Fitting a nanobody to the toxin RelE

How does a protein grip a surface that is part oily and part polar? Hydrocarbon side chains favor burial, while amides and charges need partners to replace the water they give up. Our target, the addiction module toxin RelE from Alphaproteobacteria, offers both kinds on a patch made mostly of helices and a strand. Every structure and outcome here is computed, not measured.

The target sequence is: MKAQWTIVLTESSIKEINKMGKSENERIQRFLYEKLLGSDDPRIFGKKLTGPLHQFWSYRVGDYRIISKIKDDVLTIIVVRVGHRKDVYEQEITH

The starting nanobody is: EVQLQASGGGLVQPGGSLRLSCAASGIGIYFLVMSWYRQAPGKQREVVATIRQSGSTSYQDSVEGRFTISRDMAKNTVYLQMNSLKPEDTAVYFCNARLAEYSENQYWGQGTQVTVSS

Here is the predicted structure of the unmutated complex.
Amino acid sequence: MKAQWTIVLTESSIKEINKMGKSENERIQRFLYEKLLGSDDPRIFGKKLTGPLHQFWSYRVGDYRIISKIKDDVLTIIVVRVGHRKDVYEQEITH
Amino acid sequence: EVQLQASGGGLVQPGGSLRLSCAASGIGIYFLVMSWYRQAPGKQREVVATIRQSGSTSYQDSVEGRFTISRDMAKNTVYLQMNSLKPEDTAVYFCNARLAEYSENQYWGQGTQVTVSS
């Protein structure tokens, strides 16, 4: 039986996703639902960040990045930021 | 923008059944905690059923065994199947979405009237 992960979106990440064009929005949500949520280990698709963001994971979807925190004890992936690769690492994460 | 549209209410006899629908837009329902609330005249709005991102469900004691909350991802819709309806179930029913259980950030649909009378 595979692990049952839950994805939680922050208010800011929903706002970021809904600012995108329709195709990018759908591509981001499809990644979360089909790839990330369906895996036994969500880390396989991502890259652990270093420096000030060392507690977070980054996932690549085209030119966009999904920044998440993984809580193993409750099998939860918290999506804290979604943005274009040029911008996504520059803002303070408040979640 | 997250929006919720509830429908499916009506007039039904005691013992009858109804299915309420709550169509969501703006975000996939798999990422939300979805609930049905109801409000009878002169009473406070109360939670009836909840389905969480994990798929786990909970119900108010008075409806457990009679009501079933479920999801259809293809239609981005949450349902409340109401069986064995009683006059006490008469109320305006509202769907609700939250980003996490007990989150203060909530989204509400417009109400749909359910009336159970002979």

We number each chain sequentially, without an antibody scheme, and every edit is in the binder. At the start, its CDR1 loop rests Ile27 on the target's Leu9, Tyr30 on Tyr33 and Leu37, and Phe31 among Ile7, Leu9, Gln29, Leu32 and Tyr33. CDR2 reaches the target's Thr6, and CDR3 its Thr10, Glu11 and Ile14.

We begin in CDR2 with p.Ser54Asp, which shows unchanged predicted binding. The serine has no steady target contact, so there may be little to lose, but the aspartate cannot be placed reliably. We keep the starting design.

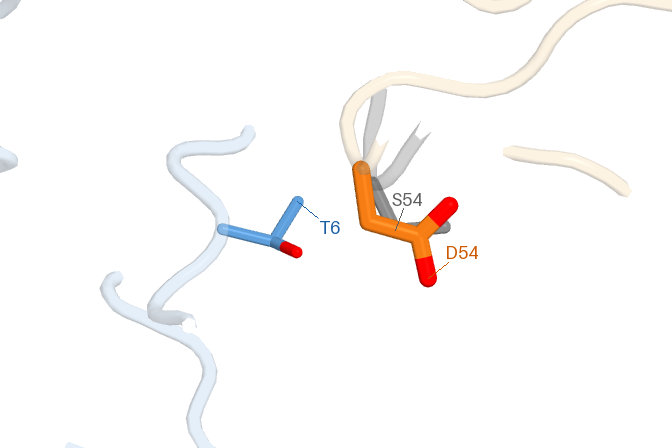
Here is p.Ser54Asp near target Thr6, with the old side chain gray, the new one orange and target residues blue. Only one of the repeated predictions is pictured each time, with dashes for its possible hydrogen bonds; the text goes by what most predictions agree on, which may be fewer bonds.

With p.Ile27Leu, p.Tyr30Met and p.Leu99His together, computed affinity is roughly maintained. His99 and binder Ser103 gain hydrogen bonds to the target's Glu11, and Leu27 adds packing on Gln29. However, position 30 loses target Leu37, position 99 loses Thr10, and the Gly26 backbone releases Asn18. Gains and losses may cancel, and the starting design stays.

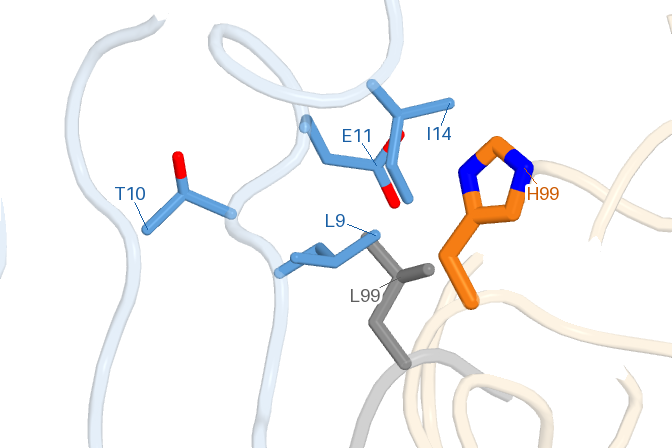
The edit p.Leu99His is shown with target Leu9, Thr10, Glu11 and Ile14.

Our model suggests that combining p.Ile27Val, p.Gly28Tyr and p.Tyr30Leu greatly enhances recognition. Tyr28 keeps the glycine's backbone hydrogen bond to target Gln29 and adds packing on Gln29, Arg30 and Tyr33. Val27 moves from target Leu9 to Ile14, Leu30 still covers Tyr33 and Leu37, and the Gly26 backbone switches from Asn18 to Gln29. A broad ring replacing glycine plausibly buries more surface, though the credit is shared. This becomes the best design so far.

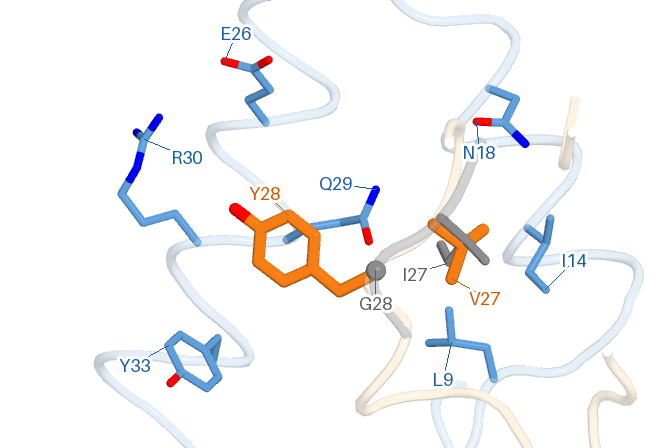
The edits p.Gly28Tyr and p.Ile27Val appear with target Leu9, Ile14, Gln29, Arg30 and Tyr33.

If we add p.Leu30Phe, the target is expected to find an essentially unchanged partner. The ring keeps the target's Tyr33 but loses Leu37, suggesting some freedom in the shape of this hydrophobic side chain. We retain leucine.

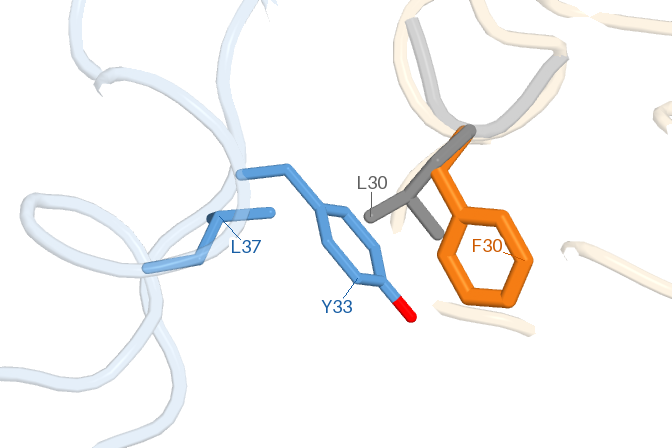
The edit p.Leu30Phe is shown with target Tyr33 and Leu37.

Prediction places p.Val27Thr far below the best design so far. Valine packs on the target's Ile14, whereas the threonine candidate has no dependable pose. These side chains are nearly the same shape, so the likely cost is a hydroxyl facing hydrocarbon with nothing to bond to.

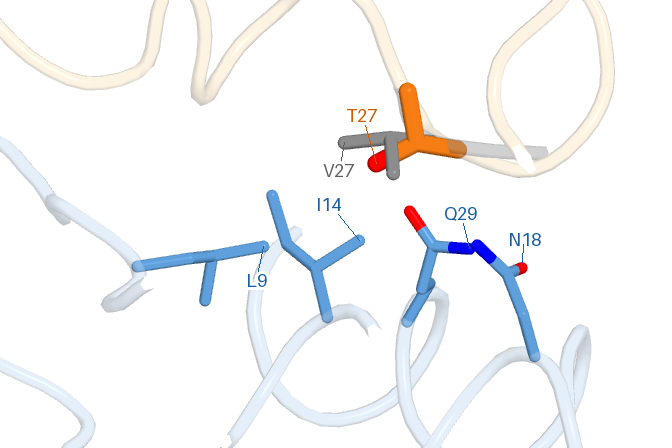
The edit p.Val27Thr is overlaid on the earlier pose near target Leu9 and Ile14.

The candidate carrying p.Leu32Trp and p.Gln53Tyr shows greatly reduced predicted binding. Previously, binder Gln53 packs on target Thr6, and binder Leu32 has no steady contact. Both replacements are bulky and might crowd their surroundings, but without a reliable complex we cannot separate their effects.

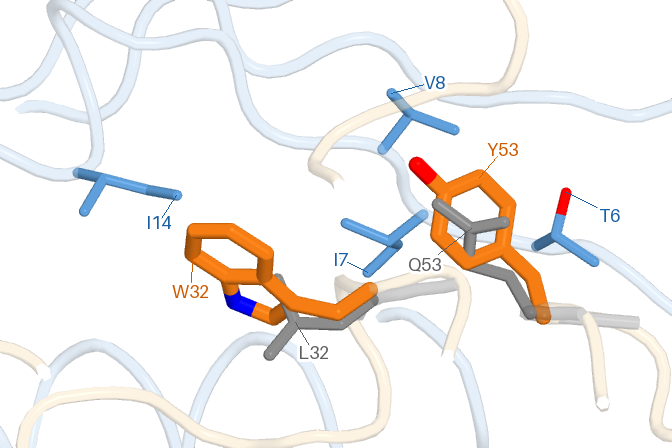
The edits p.Gln53Tyr and p.Leu32Trp are overlaid on the earlier pose near target Thr6, Ile7, Val8 and Ile14.

With p.Leu32Asp alone, computed affinity falls steeply and the pose becomes uncertain. Since this leucine has no steady hold on the target, contacts do not explain the loss. Perhaps it supports the binder's loops, or lies where a charge is poorly hydrated.

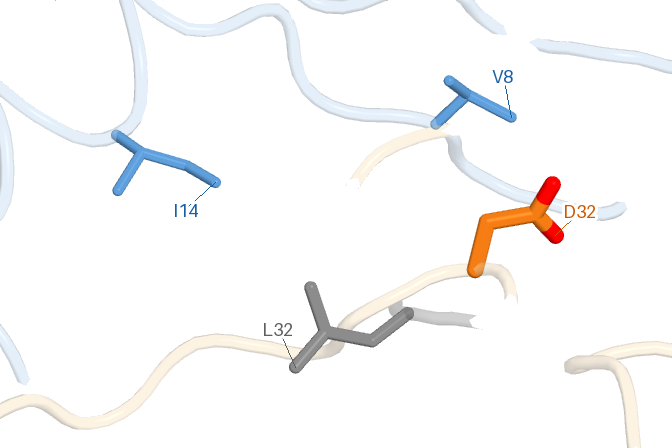
The edit p.Leu32Asp is overlaid on the earlier pose near target Val8 and Ile14.

The model suggests that p.Leu30Pro, p.Phe31Tyr and p.Tyr107Asp together severely hinder recognition. Leu30 and Phe31 normally cover the hydrophobic patch around target Tyr33, while Tyr107 just grazes Ile14. No trustworthy pose remains. Proline could distort the loop, or the new hydroxyl or charge could be buried unpaired.

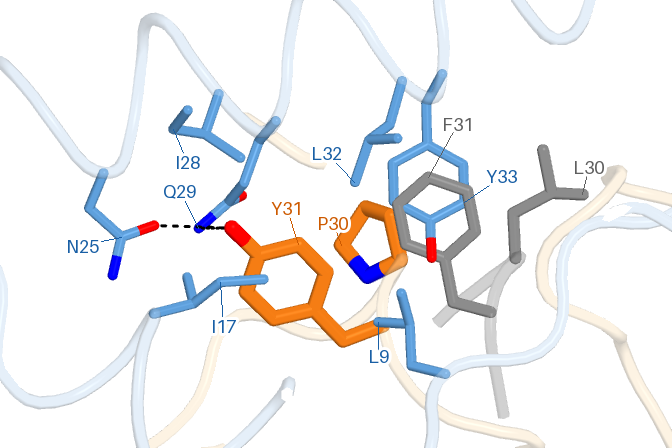
The edits p.Phe31Tyr and p.Leu30Pro appear with target Leu9, Gln29, Leu32 and Tyr33.

Given p.Val27Tyr, p.Tyr28Ile and p.Ser54Tyr, the target is expected to find a far looser partner. The model cannot settle on a complex. Tyrosine may be too large for valine's place against target Ile14, and isoleucine may not span Gln29, Arg30 and Tyr33 as the ring does. Binder Ser54 only brushes target Thr6 beforehand.

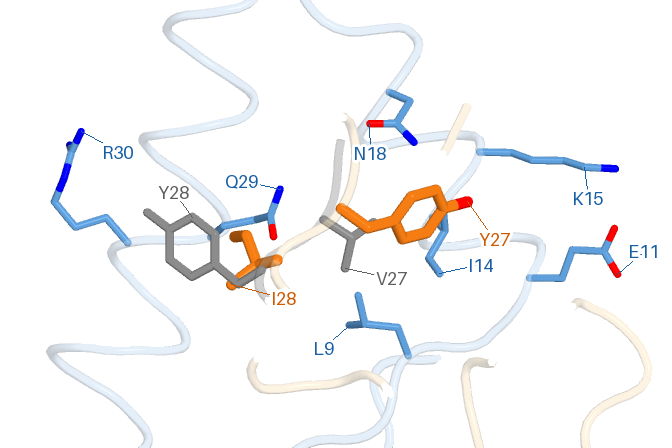
The edits p.Tyr28Ile and p.Val27Tyr are overlaid on the earlier pose near target Ile14, Gln29 and Arg30.

The calculation puts p.Gly26Tyr with p.Val27Ile above the best design so far. Ile27 reaches the target's Leu9 and Ile17 as well as Ile14, so its extra carbon appears to fill out the hydrophobic cluster. Tyr26 keeps the backbone hydrogen bond to target Gln29 and adds one to Asn25, with no evident role for its ring. Either edit could be responsible, and we carry both forward. In this design, binder Tyr28 also packs on and hydrogen bonds to target Glu26.

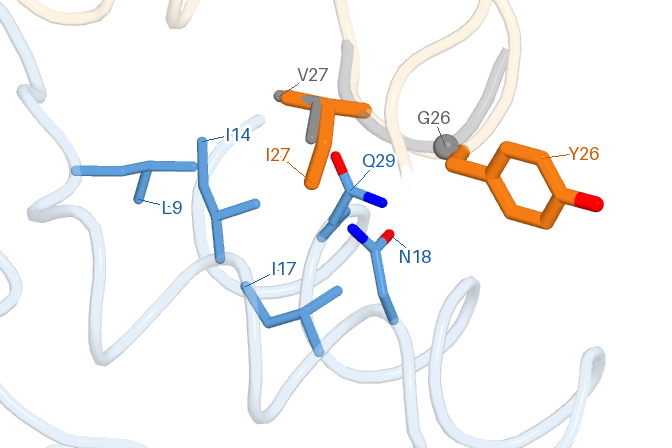
The edits p.Val27Ile and p.Gly26Tyr appear with target Leu9, Ile14, Ile17, Asn18 and Gln29.

The candidate with p.Tyr28Asn and p.Ser58Glu shows much weaker predicted binding. Asn28 keeps the backbone bond to target Gln29 and touches Tyr33, but loses Glu26 and the packing on Gln29 and Arg30. Binder Phe31 also loses target Tyr33, and Leu99 loses Thr10. Position 58 has no steady contact either way, making the missing ring the likelier cause.

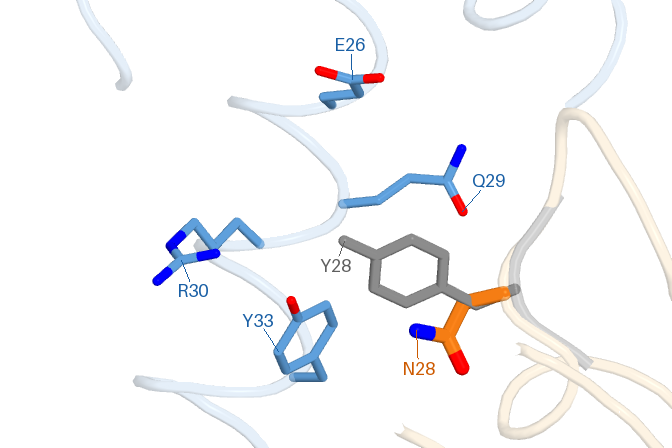
The edit p.Tyr28Asn is shown with target Glu26, Gln29, Arg30 and Tyr33.

With p.Tyr28Asp, p.Leu30Met and p.Leu32Ile, modelled affinity drops sharply, leaving no reliable pose. Aspartate removes the ring and may bring negative charge close to the target's Glu26. Methionine at 30 appeared earlier in a neutral combination, but neither it nor the change at 32, which skims target Ile14, is isolated here.

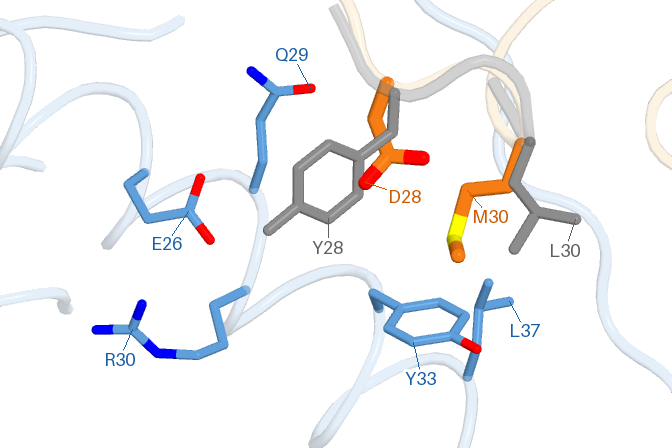
The edits p.Tyr28Asp and p.Leu30Met are overlaid on the earlier pose near target Glu26, Arg30, Tyr33 and Leu37.

Our model suggests that p.Ile27Ser, p.Tyr28Asn and p.Leu30Gly together badly impair recognition. The pose is uncertain. Small replacements presumably strip away much of the packing that runs from the target's Leu9, Ile14 and Ile17 across to Tyr33 and Leu37.

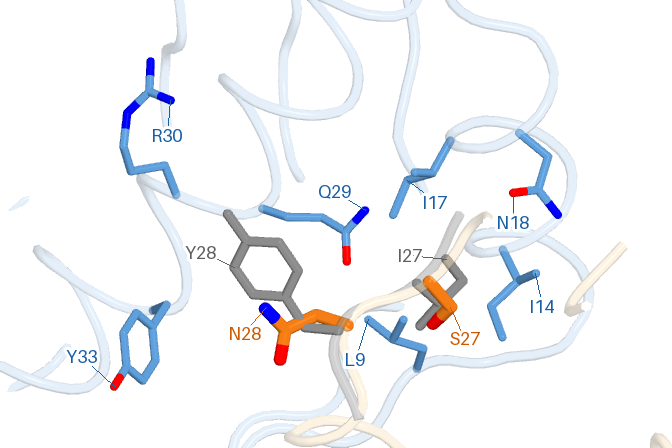
The edits p.Tyr28Asn and p.Ile27Ser are overlaid on the earlier pose near target Leu9, Ile14, Gln29 and Tyr33.

If we introduce p.Ile27Thr and p.Leu99Ile, we predict a much looser partner. Ile27 sits in the hydrophobic cluster and Leu99 on target Thr10, Glu11 and Ile14, but their replacements cannot be positioned confidently. Threonine at 27 was already costly alone, so this says little about isoleucine at 99.

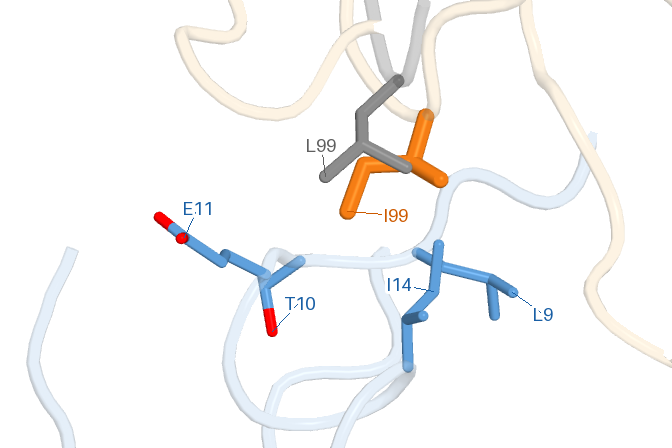
The edit p.Leu99Ile is overlaid on the earlier pose near target Leu9, Thr10, Glu11 and Ile14.

Prediction ranks p.Phe31Leu with p.Asn105Arg below the best design so far. Leu31 keeps target Gln29, Leu32 and Tyr33 but no longer reaches Ile7 and Leu9. Arg105 replaces a hydrogen bond to target Glu11 with a salt bridge. Elsewhere the binder gains contacts with target Asn18, Ile7 and Val8, while CDR1 loses Asn25, Ile17 and its hydrogen bond to Glu26. The additions apparently cannot repay a looser CDR1.

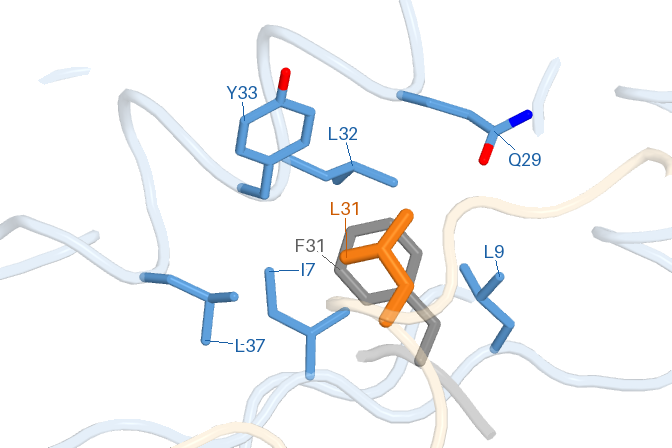
The edit p.Phe31Leu is shown with target Ile7, Leu9, Gln29, Leu32 and Tyr33.

The p.Leu99Ala candidate shows improved predicted binding. Alanine keeps the target's Glu11 but gives up Thr10 and Ile14, so its contacts do not explain the gain. A smaller side chain may let neighboring loops settle more comfortably. This is now the best design so far, and in it binder Met73 rests on target Tyr33, while Tyr28 no longer engages Glu26.

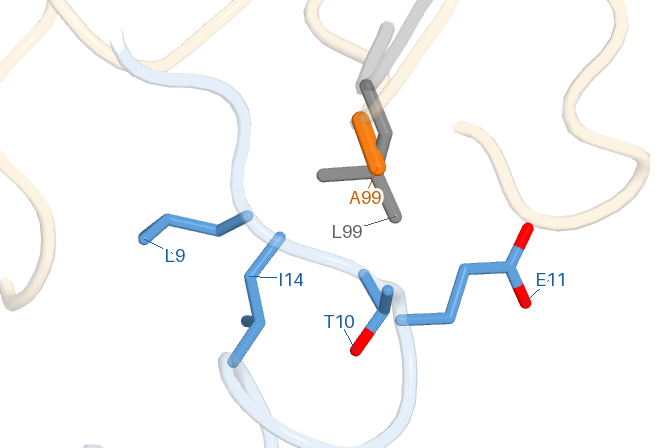
The edit p.Leu99Ala is shown with target Leu9, Thr10, Glu11 and Ile14.

With p.Tyr28Glu, computed affinity decreases. Glutamate keeps the backbone bond and packing at target Gln29, and touches Tyr33, but loses Arg30 rather than pairing with it. Binder Met73 also leaves target Tyr33. This single edit suggests that the ring's breadth serves better than a negative charge.

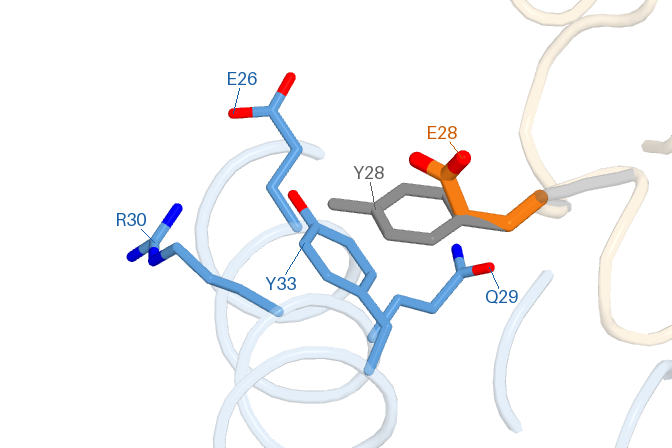
The edit p.Tyr28Glu is shown with target Glu26, Gln29, Arg30 and Tyr33.

The model suggests that p.Tyr28Arg with p.Ser54Tyr strongly hinders recognition. Arg28 holds only the target's Gln29, losing Arg30 and Tyr33, and binder Met73 again loses Tyr33. Tyr54 gains packing on target Thr6. Lost coverage at 28, perhaps with repulsion from target Arg30, is a plausible cause, though Tyr54 may contribute.

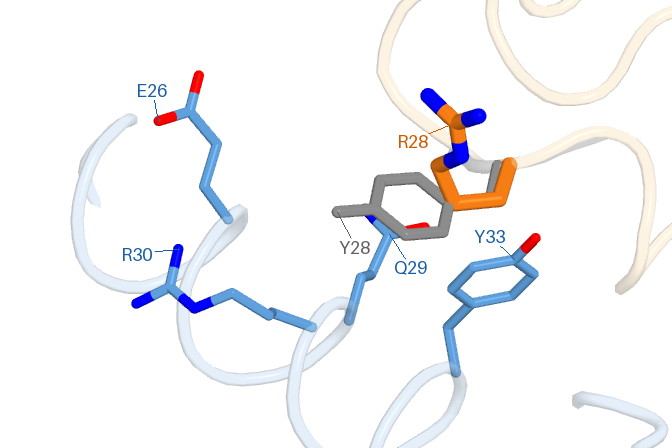
The edit p.Tyr28Arg is shown with target Glu26, Gln29, Arg30 and Tyr33.

With p.Tyr26Leu, p.Leu32Trp and p.Ser103Phe, the target is expected to find a far looser partner. No convincing pose emerges. Leucine could in principle keep the backbone bonds to target Asn25 and Gln29, but phenylalanine cannot replace serine's hydrogen bond to Glu11. Tryptophan at 32 also appeared in an earlier poor combination, so the cause stays open.

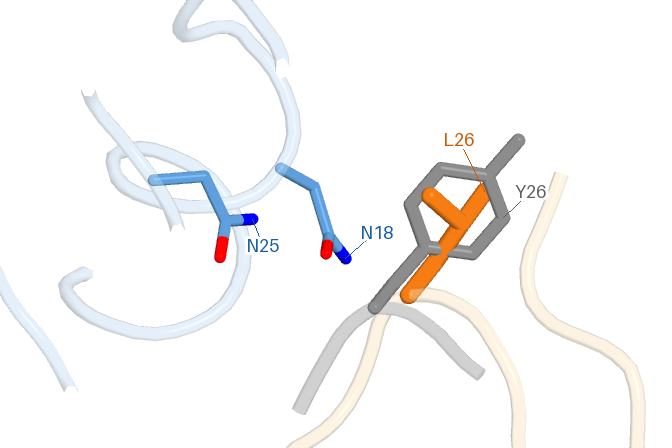
The edit p.Tyr26Leu is overlaid on the earlier pose near target Asn18 and Asn25.

The best design overall therefore carries p.Gly26Tyr, p.Gly28Tyr, p.Tyr30Leu and p.Leu99Ala, with position 27 back at isoleucine. It is predicted to bind far better than the start, through a confidently modelled interface.

Its sequence is: EVQLQASGGGLVQPGGSLRLSCAASYIYILFLVMSWYRQAPGKQREVVATIRQSGSTSYQDSVEGRFTISRDMAKNTVYLQMNSLKPEDTAVYFCNARAAEYSENQYWGQGTQVTVSS

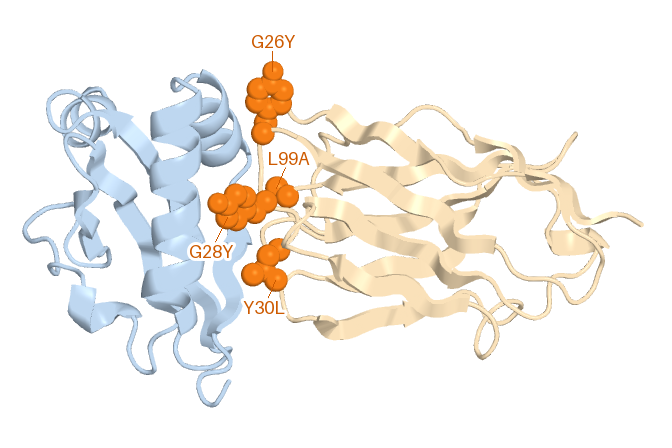
The final complex shows the target in pale blue, the binder in pale orange and side chains differing from the start as orange spheres.

So what does this target want? The predictions favor an interface carried by CDR1. That means an aliphatic side chain at 27, with isoleucine reaching target Leu9, Ile14 and Ile17, and tyrosine at 28 lying across Gln29, Arg30 and Tyr33. They favor a hydrophobic residue at 30 against target Tyr33, and phenylalanine at 31 reaching through to Ile7 and Leu9. Backbone hydrogen bonds from 26 and 28 satisfy the target's Asn25 and Gln29. In CDR3, alanine is preferred to leucine at 99, with Ser103 and Asn105 meeting target Glu11.

The predictions argue against a hydroxyl at 27, giving up the ring at 28, and aspartate at binder position 32, where every candidate lacking leucine fares poorly. They also warn that more contacts need not mean a better design, especially when CDR1 loses its fit.